# Mutations in a minibinder against a PemK/MazF family toxin

The target was a type II toxin-antitoxin system PemK/MazF family toxin from a Gammaproteobacteria bacterium.

Target sequence: MPLLYQPKPGSIVICDFRGYVAPEMVKTRPVVVLAKSPTHPQLLTVVPISTTQPVPALACHIQLTTSPIPGKVVTCWAKCDMVATVALSRLDRVKVGHRQYDVPTLNPAELTAIKAAVAAALGVP

Starting binder sequence: MRERFREALRLLEELRREVTSERGKALVSQLLRELYEYGMEDEEVADRIYLTARVLLEIAREARRQ

Predicted starting complex, target first:
Amino acid sequence: MPLLYQPKPGSIVICDFRGYVAPEMVKTRPVVVLAKSPTHPQLLTVVPISTTQPVPALACHIQLTTSPIPGKVVTCWAKCDMVATVALSRLDRVKVGHRQYDVPTLNPAELTAIKAAVAAALGVP
Amino acid sequence: MRERFREALRLLEELRREVTSERGKALVSQLLRELYEYGMEDEEVADRIYLTARVLLEIAREARRQ
């Protein structure tokens, strides 16, 4: 279910990374929206979410305390060193049931931690 | 038509001065390579790089204020 409008920061959506090159994210997976573009409504900056525990674990990998995918109890990590800007056309709502879709939202503390982890990945205190 | 290219370049140079980690340096270097290789002739590439640099600079500046 493609999105028509930019989701707000903290939203969790499904992103199609088709066309990216390994070791980049090359498959469809959930992402956290970090920022919308006020001047380019077709672009958003996102951080991918993975169900694979990072090894070695880095400060830029934030374990999510709430399952970002309704109906699934899985441990997920925000890979903040994989921050990317993507086209809105790559984004879909999360499927939460038969023909049912939603855009879950992280709590503000988790979004703040993810932003801090992006800064840590860049080497900014 | 080069305006977005120059804006992206300016922000990436500013971002380069902010980053200190190997990953941050690698990311900025990758964005600079993409900008020079494609951003002169593809304005959408230049727009994407510009937004990325602007968002990362904003995050970096916010982190320093905390």

All structures and binding outcomes described here are computational predictions, and none was measured.

## Round 1: S21H

Binder Ser21, in a loop, hydrogen-bonded to the backbone of target Ala121, Leu122 and Gly123. S21H was predicted to bind more weakly than the starting design. The variant had no reliable pose, probably because an imidazole ring cannot fit where a small hydroxyl nestles against the target backbone.

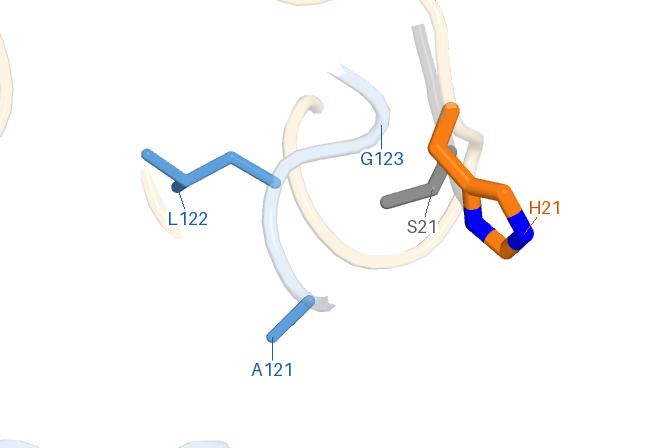
S21H near target Ala121, Leu122 and Gly123, with the old side chain gray, the new one orange and target residues blue. Throughout, dashed lines are the polar contacts of just the one model drawn; the description keeps to bonds found in a majority of the models.

## Round 2: A60E

Ala60, on binder helix 3, rested against target Val124. A60E produced a large predicted loss, and the model could not place the binder with confidence. Glutamate likely forced both bulk and charge into a close, nonpolar contact.

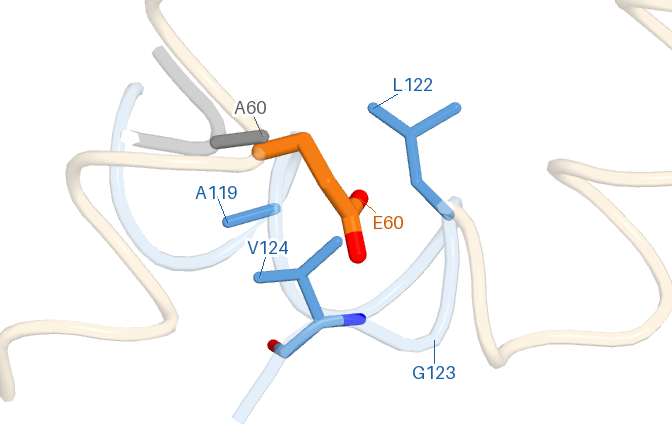
A60E laid onto the earlier design's pose, with target Ala119, Leu122, Gly123 and Val124.

## Round 3: T52D

Thr52, also on binder helix 3, formed a hydrogen bond with Thr85 in a target strand. T52D was inferior by the score, and its pose was uncertain. Aspartate lacks threonine's hydroxyl donor, and its charge may be costly to bury against the strand.

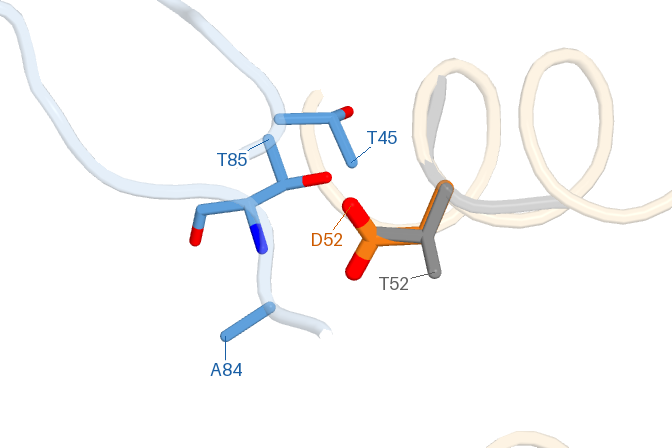
T52D laid onto the earlier design's pose, with target Thr45, Ala84 and Thr85.

## Round 4: R48Y

One helical turn earlier, binder Arg48 lay against target Thr85. By the model, R48Y was less likely to bind. No dependable pose emerged; a rigid ring may follow this surface less well than arginine's flexible chain.

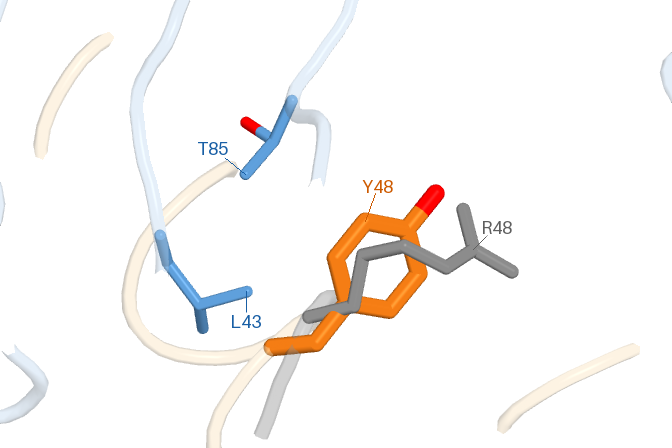
R48Y beside target Leu43 and Thr85.

## Round 5: T52Y

T52Y put an aromatic residue in place of binder Thr52, the hydrogen-bond partner of target Thr85. The result was a predicted loss, with no well-defined complex. Tyrosine retains a hydroxyl, but presumably holds it too far out to reproduce the bond.

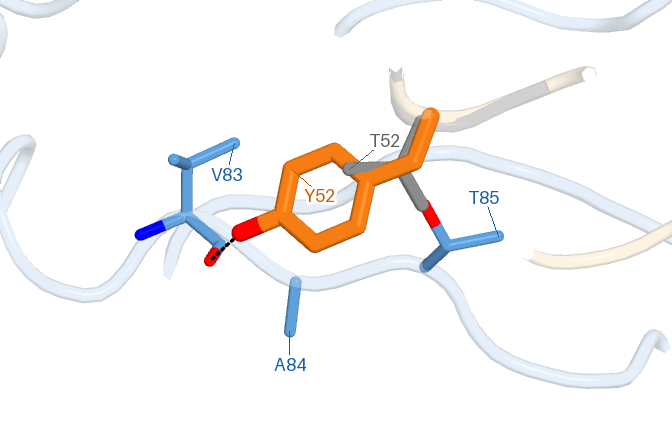
T52Y with target Val83, Ala84 and Thr85.

## Round 6: L56F

Leu56, on binder helix 3, made hydrophobic contact with target Val83 and Leu122. L56F was predicted to bind far more weakly and could not be placed reliably. Both side chains are nonpolar, so the ring's size and shape were the likely problem.

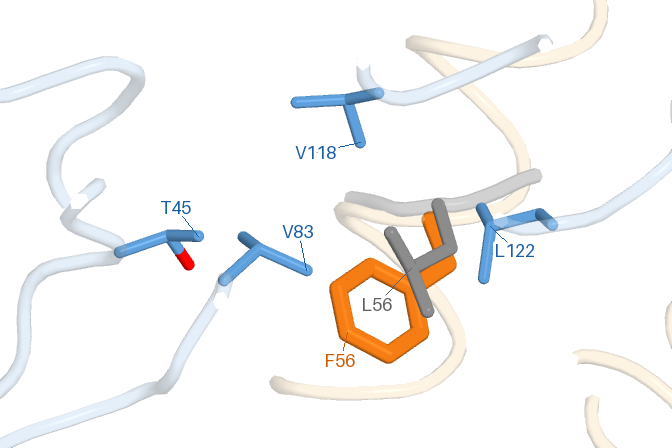
L56F among target Thr45, Val83, Val118 and Leu122.

## Round 7: R23E

Arg23, on binder helix 2, packed against target Asp81 and formed a salt bridge with it. The charge reversal R23E was superior by the score and became the current lead. Glu23 gave up the bridge and only grazed target Ala121. These contacts did not explain the gain, although exposed salt bridges often contribute little.

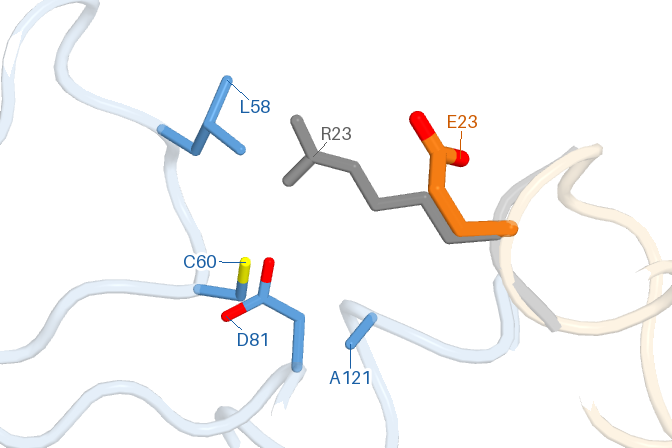
R23E with target Leu58, Cys60, Asp81 and Ala121.

## Round 8: R64A

In the current lead, Arg64 near the binder's C-terminus leaned on target Val124. With R64A, the model judged binding less likely. Ala64 made no consistent contact with the target, suggesting that a methyl group was too short to cover this edge of the site.

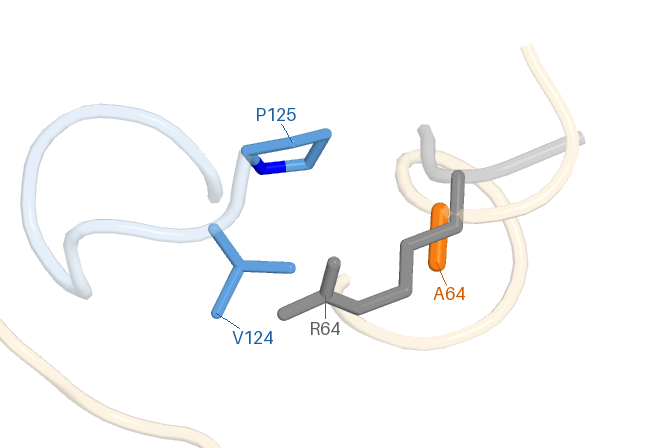
R64A near target Val124 and Pro125.

## Round 9: L27M

Leu27, on binder helix 2, only brushed target Leu122. L27M was predicted to bind more tightly and joined R23E in the current lead. Met27 packed against both Asp81 and Leu122 of the target. Its longer, unbranched chain probably filled space that leucine could not reach.

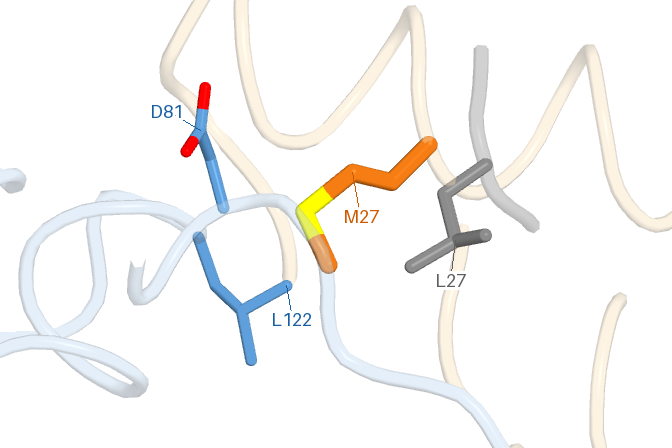
L27M beside target Asp81 and Leu122.

## Round 10: L56F

L56F was tested again, now on the R23E/L27M lead, where binder Leu56 still touched target Val83 and Leu122. The predicted loss was large, and the pose was again unreliable. The mutations on helix 2 had apparently made no room for the ring.

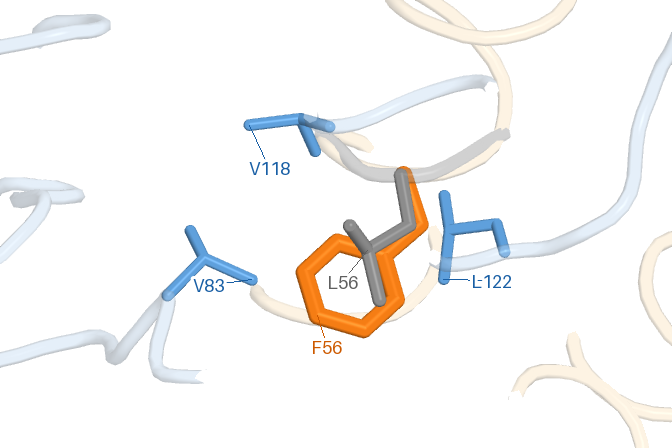
L56F with target Val83, Val118 and Leu122.

## Round 11: R48S

R48S shortened binder Arg48, which packed against target Thr85. The variant was inferior to the current lead by the score. Ser48 made only faint contact with target Leu43 and Thr85. Taken with R48Y, this suggested a need for both length and flexibility.

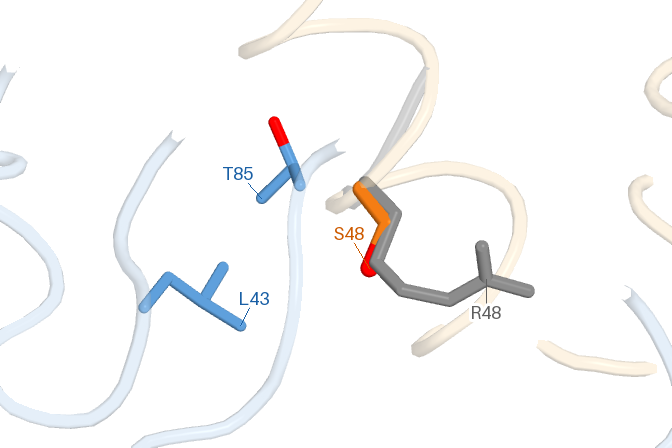
R48S near target Leu43 and Thr85.

## Round 12: L15I

Leu15, on binder helix 1, had marginal contact with target Leu122. Weaker binding was predicted for L15I. Ile15 made the same slight contact, but binder Ser21 lost its backbone-to-backbone hydrogen bond with Leu122. New contacts from binder Met27 to target Ala121 and from binder Thr52 to the target Thr85 backbone did not compensate. Isoleucine's β-branch may have shifted helix 1 and the following loop.

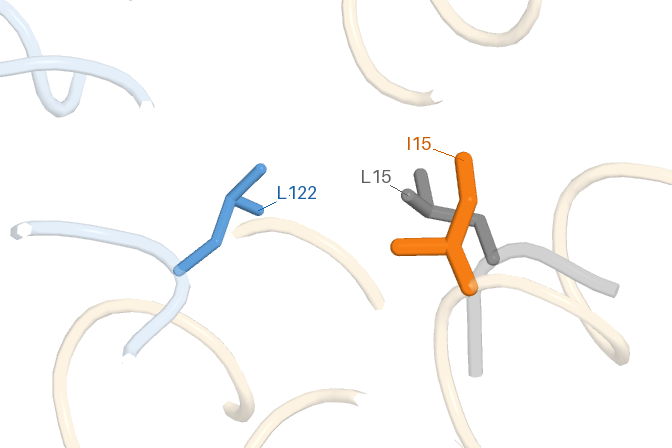
L15I near target Leu122.

## Round 13: R64N

R64N placed a shorter, neutral amide at binder Arg64, which lay on target Val124. The score was essentially unchanged, and the lead kept arginine. Asn64 lightly touched target Val124 and Pro125, while binder Ala63 now packed on Val124. This shared coverage may explain why asparagine was tolerated when alanine was not.

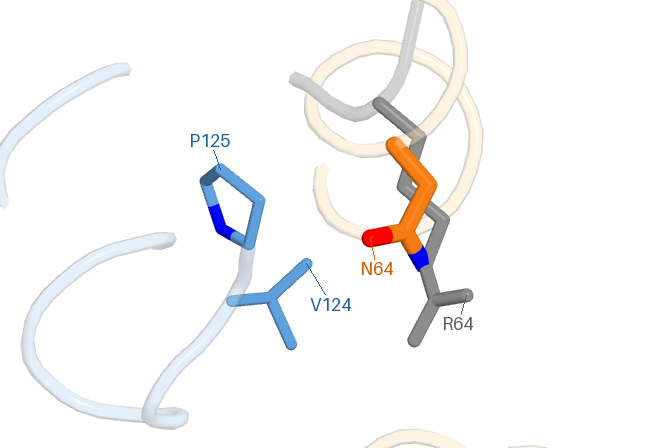
R64N beside target Val124 and Pro125.

## Round 14: T52I

In the current lead, binder Thr52 hydrogen-bonded to target Thr85 through both its side chain and its backbone. T52I was much less likely to bind, by the model. Ile52 packed against target Val83 and Ala84 but made neither bond. Binder Leu51 gained contact with target Leu44, while binder Leu56 lost target Val83. All three replacements at position 52 thus pointed to a need for a compact, hydroxyl-bearing side chain.

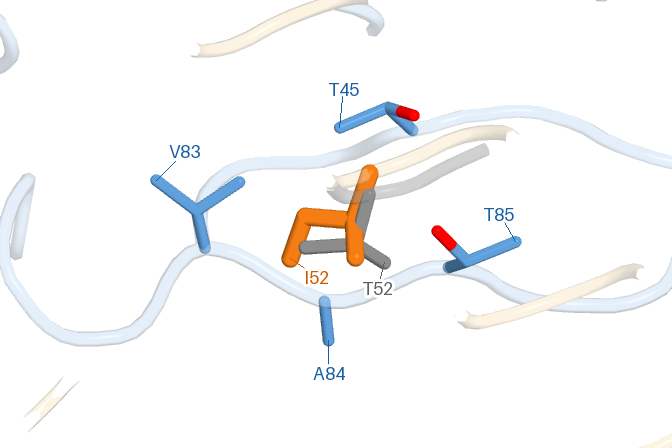
T52I with target Thr45, Val83, Ala84 and Thr85.

## Round 15: M27R

Binder Met27 packed against target Asp81 and Leu122. M27R gave a predicted loss. Arg27 hydrogen-bonded to the backbone of target Val83, and binder Thr52 gained a bond to the target Thr85 backbone, but methionine's packing disappeared and no salt bridge formed with Asp81. Close nonpolar packing seemed to matter more here than added hydrogen bonds.

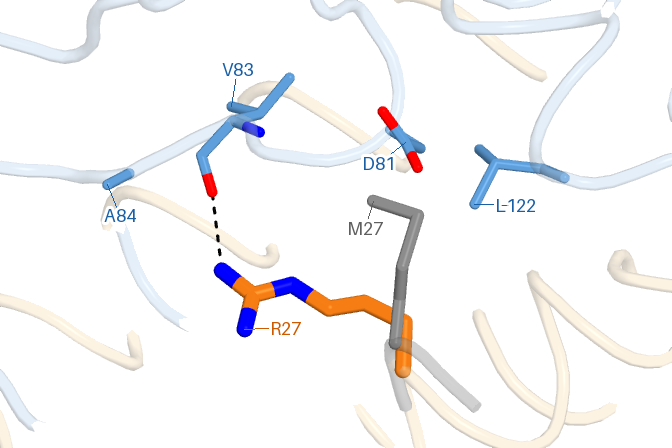
M27R among target Asp81, Val83, Ala84 and Leu122.

## Round 16: L51D

Leu51, on binder helix 3, contacted target Ser37, Leu43 and Thr85. L51D was predicted to bind more tightly and was carried forward with R23E/L27M. Asp51 hydrogen-bonded to Ser37 and packed against Ser37 and Thr85, giving up Leu43. Binder Thr52 gained a bond to the target Thr85 backbone, and binder Val55 lost contact with target Ala35. The extra Thr52 bond had also appeared in two inferior variants, so the likelier cause was the fit of a short carboxylate to this hydroxyl-rich patch.

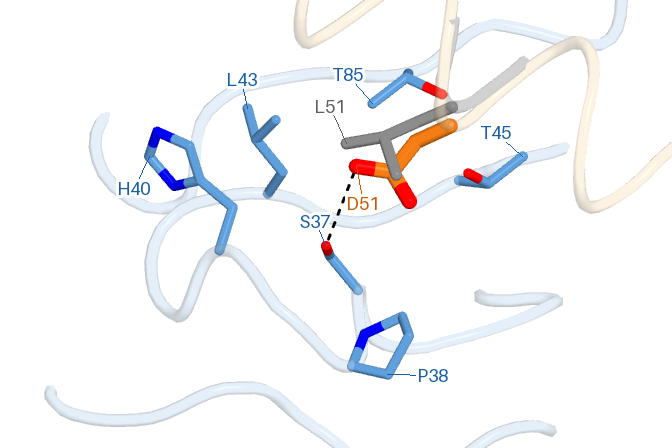
L51D with target Ser37, Pro38, His40, Leu43, Thr45 and Thr85.

## Round 17: R16E

Arg16, on binder helix 1, had no persistent contact with the target. R16E left predicted binding about the same and was not adopted. Glu16 also stayed clear of the target, which probably explained the indifference to charge. Binder Ala63 picked up a contact with target Val124 without evident benefit.

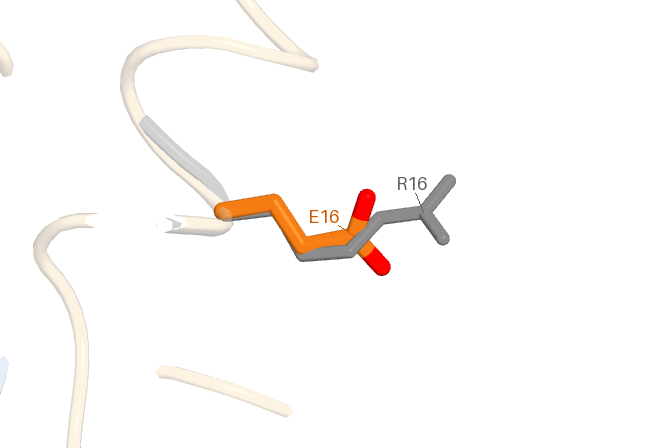
R16E, with no target residue close enough to be drawn.

## Round 18: R54Y

Arg54, on binder helix 3, rested on Pro38 in a target loop. R54Y brought neither a clear predicted gain nor a loss, and the current lead stood. Tyr54 kept the Pro38 contact, while binder Asp47 lost touch with target His40. A ring and an arginine chain appeared to cover the proline comparably.

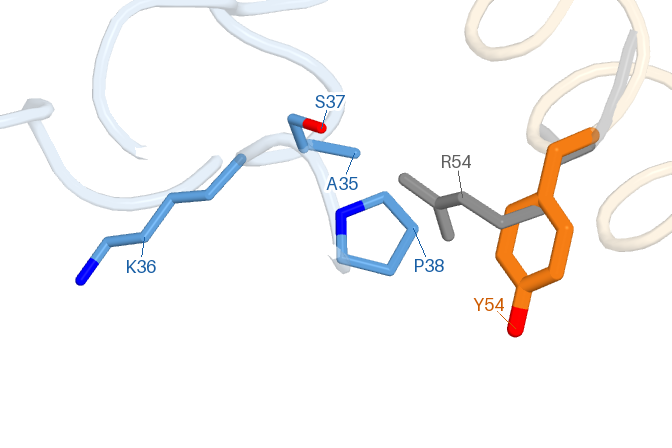
R54Y beside target Ala35, Lys36, Ser37 and Pro38.

## Round 19: E18Y

Glu18, on binder helix 1, just reached target Val124. E18Y scored about level with the current lead and was not kept. Tyr18 skimmed target residues Leu122 through Pro125. Binder Thr20 and Ala63 gained contacts with target Pro125 and Val124, respectively, but binder Ser21 lost its hydrogen bond to the target Gly123 backbone. These changes may have offset one another.

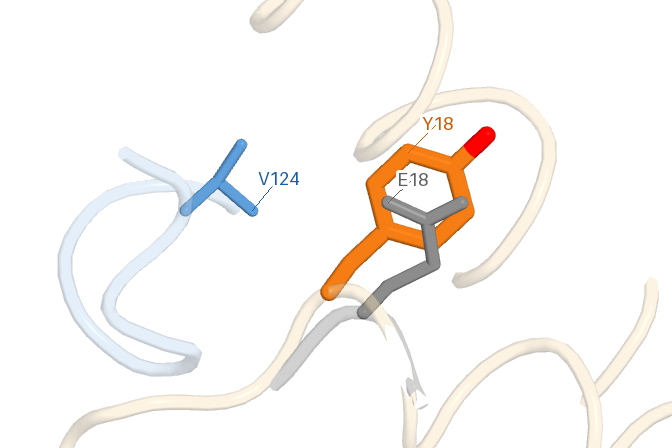
E18Y near target Val124.

## Final design and target preferences

The best design carried R23E/L27M/L51D. It was far superior to the starting design by the score, and its interface was predicted with confidence.

Final binder sequence: MRERFREALRLLEELRREVTSEEGKAMVSQLLRELYEYGMEDEEVADRIYDTARVLLEIAREARRQ

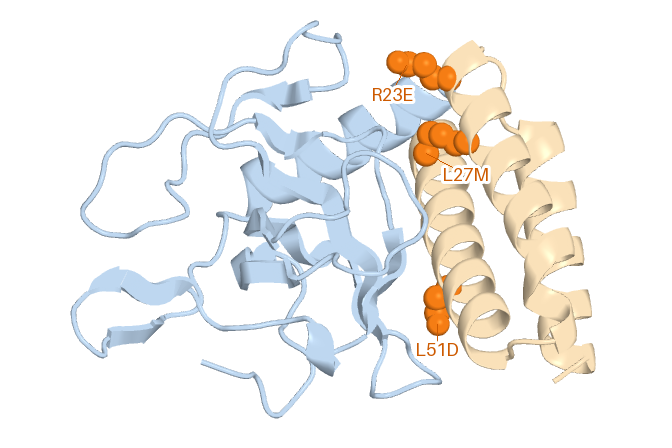
The final complex, with the target pale blue, the binder pale orange and the side chains of R23E/L27M/L51D as orange spheres.

The predictions favored a binder that held the target's C-terminal backbone, Ala121 to Gly123, through hydrogen bonds from binder Thr20, Ser21 and Gly24, with small serine preferred to histidine at position 21. Around this segment they favored closely fitted nonpolar side chains: binder Met27 and Leu56 on target Leu122, and binder Ala60 on target Val124. Binder Val19, Val55 and Ile59 added packing on target Leu122, Thr45 and the Lys115–Ala119 stretch, respectively, but were never varied.

Near target Ser37 and Thr85, the model preferred short polar residues, with binder Asp51 bonding to the former and binder Thr52 to the latter, flanked by the long, flexible Arg48. Binder positions 16, 18 and 54 tolerated the substitutions tried, and position 23 did not need its salt bridge to target Asp81.

The predictions argued most strongly against phenylalanine at binder position 56, glutamate at 60 and isoleucine at 52. They also disfavored aspartate or tyrosine at 52, arginine at 27, tyrosine or serine at 48, isoleucine at 15 and alanine at 64.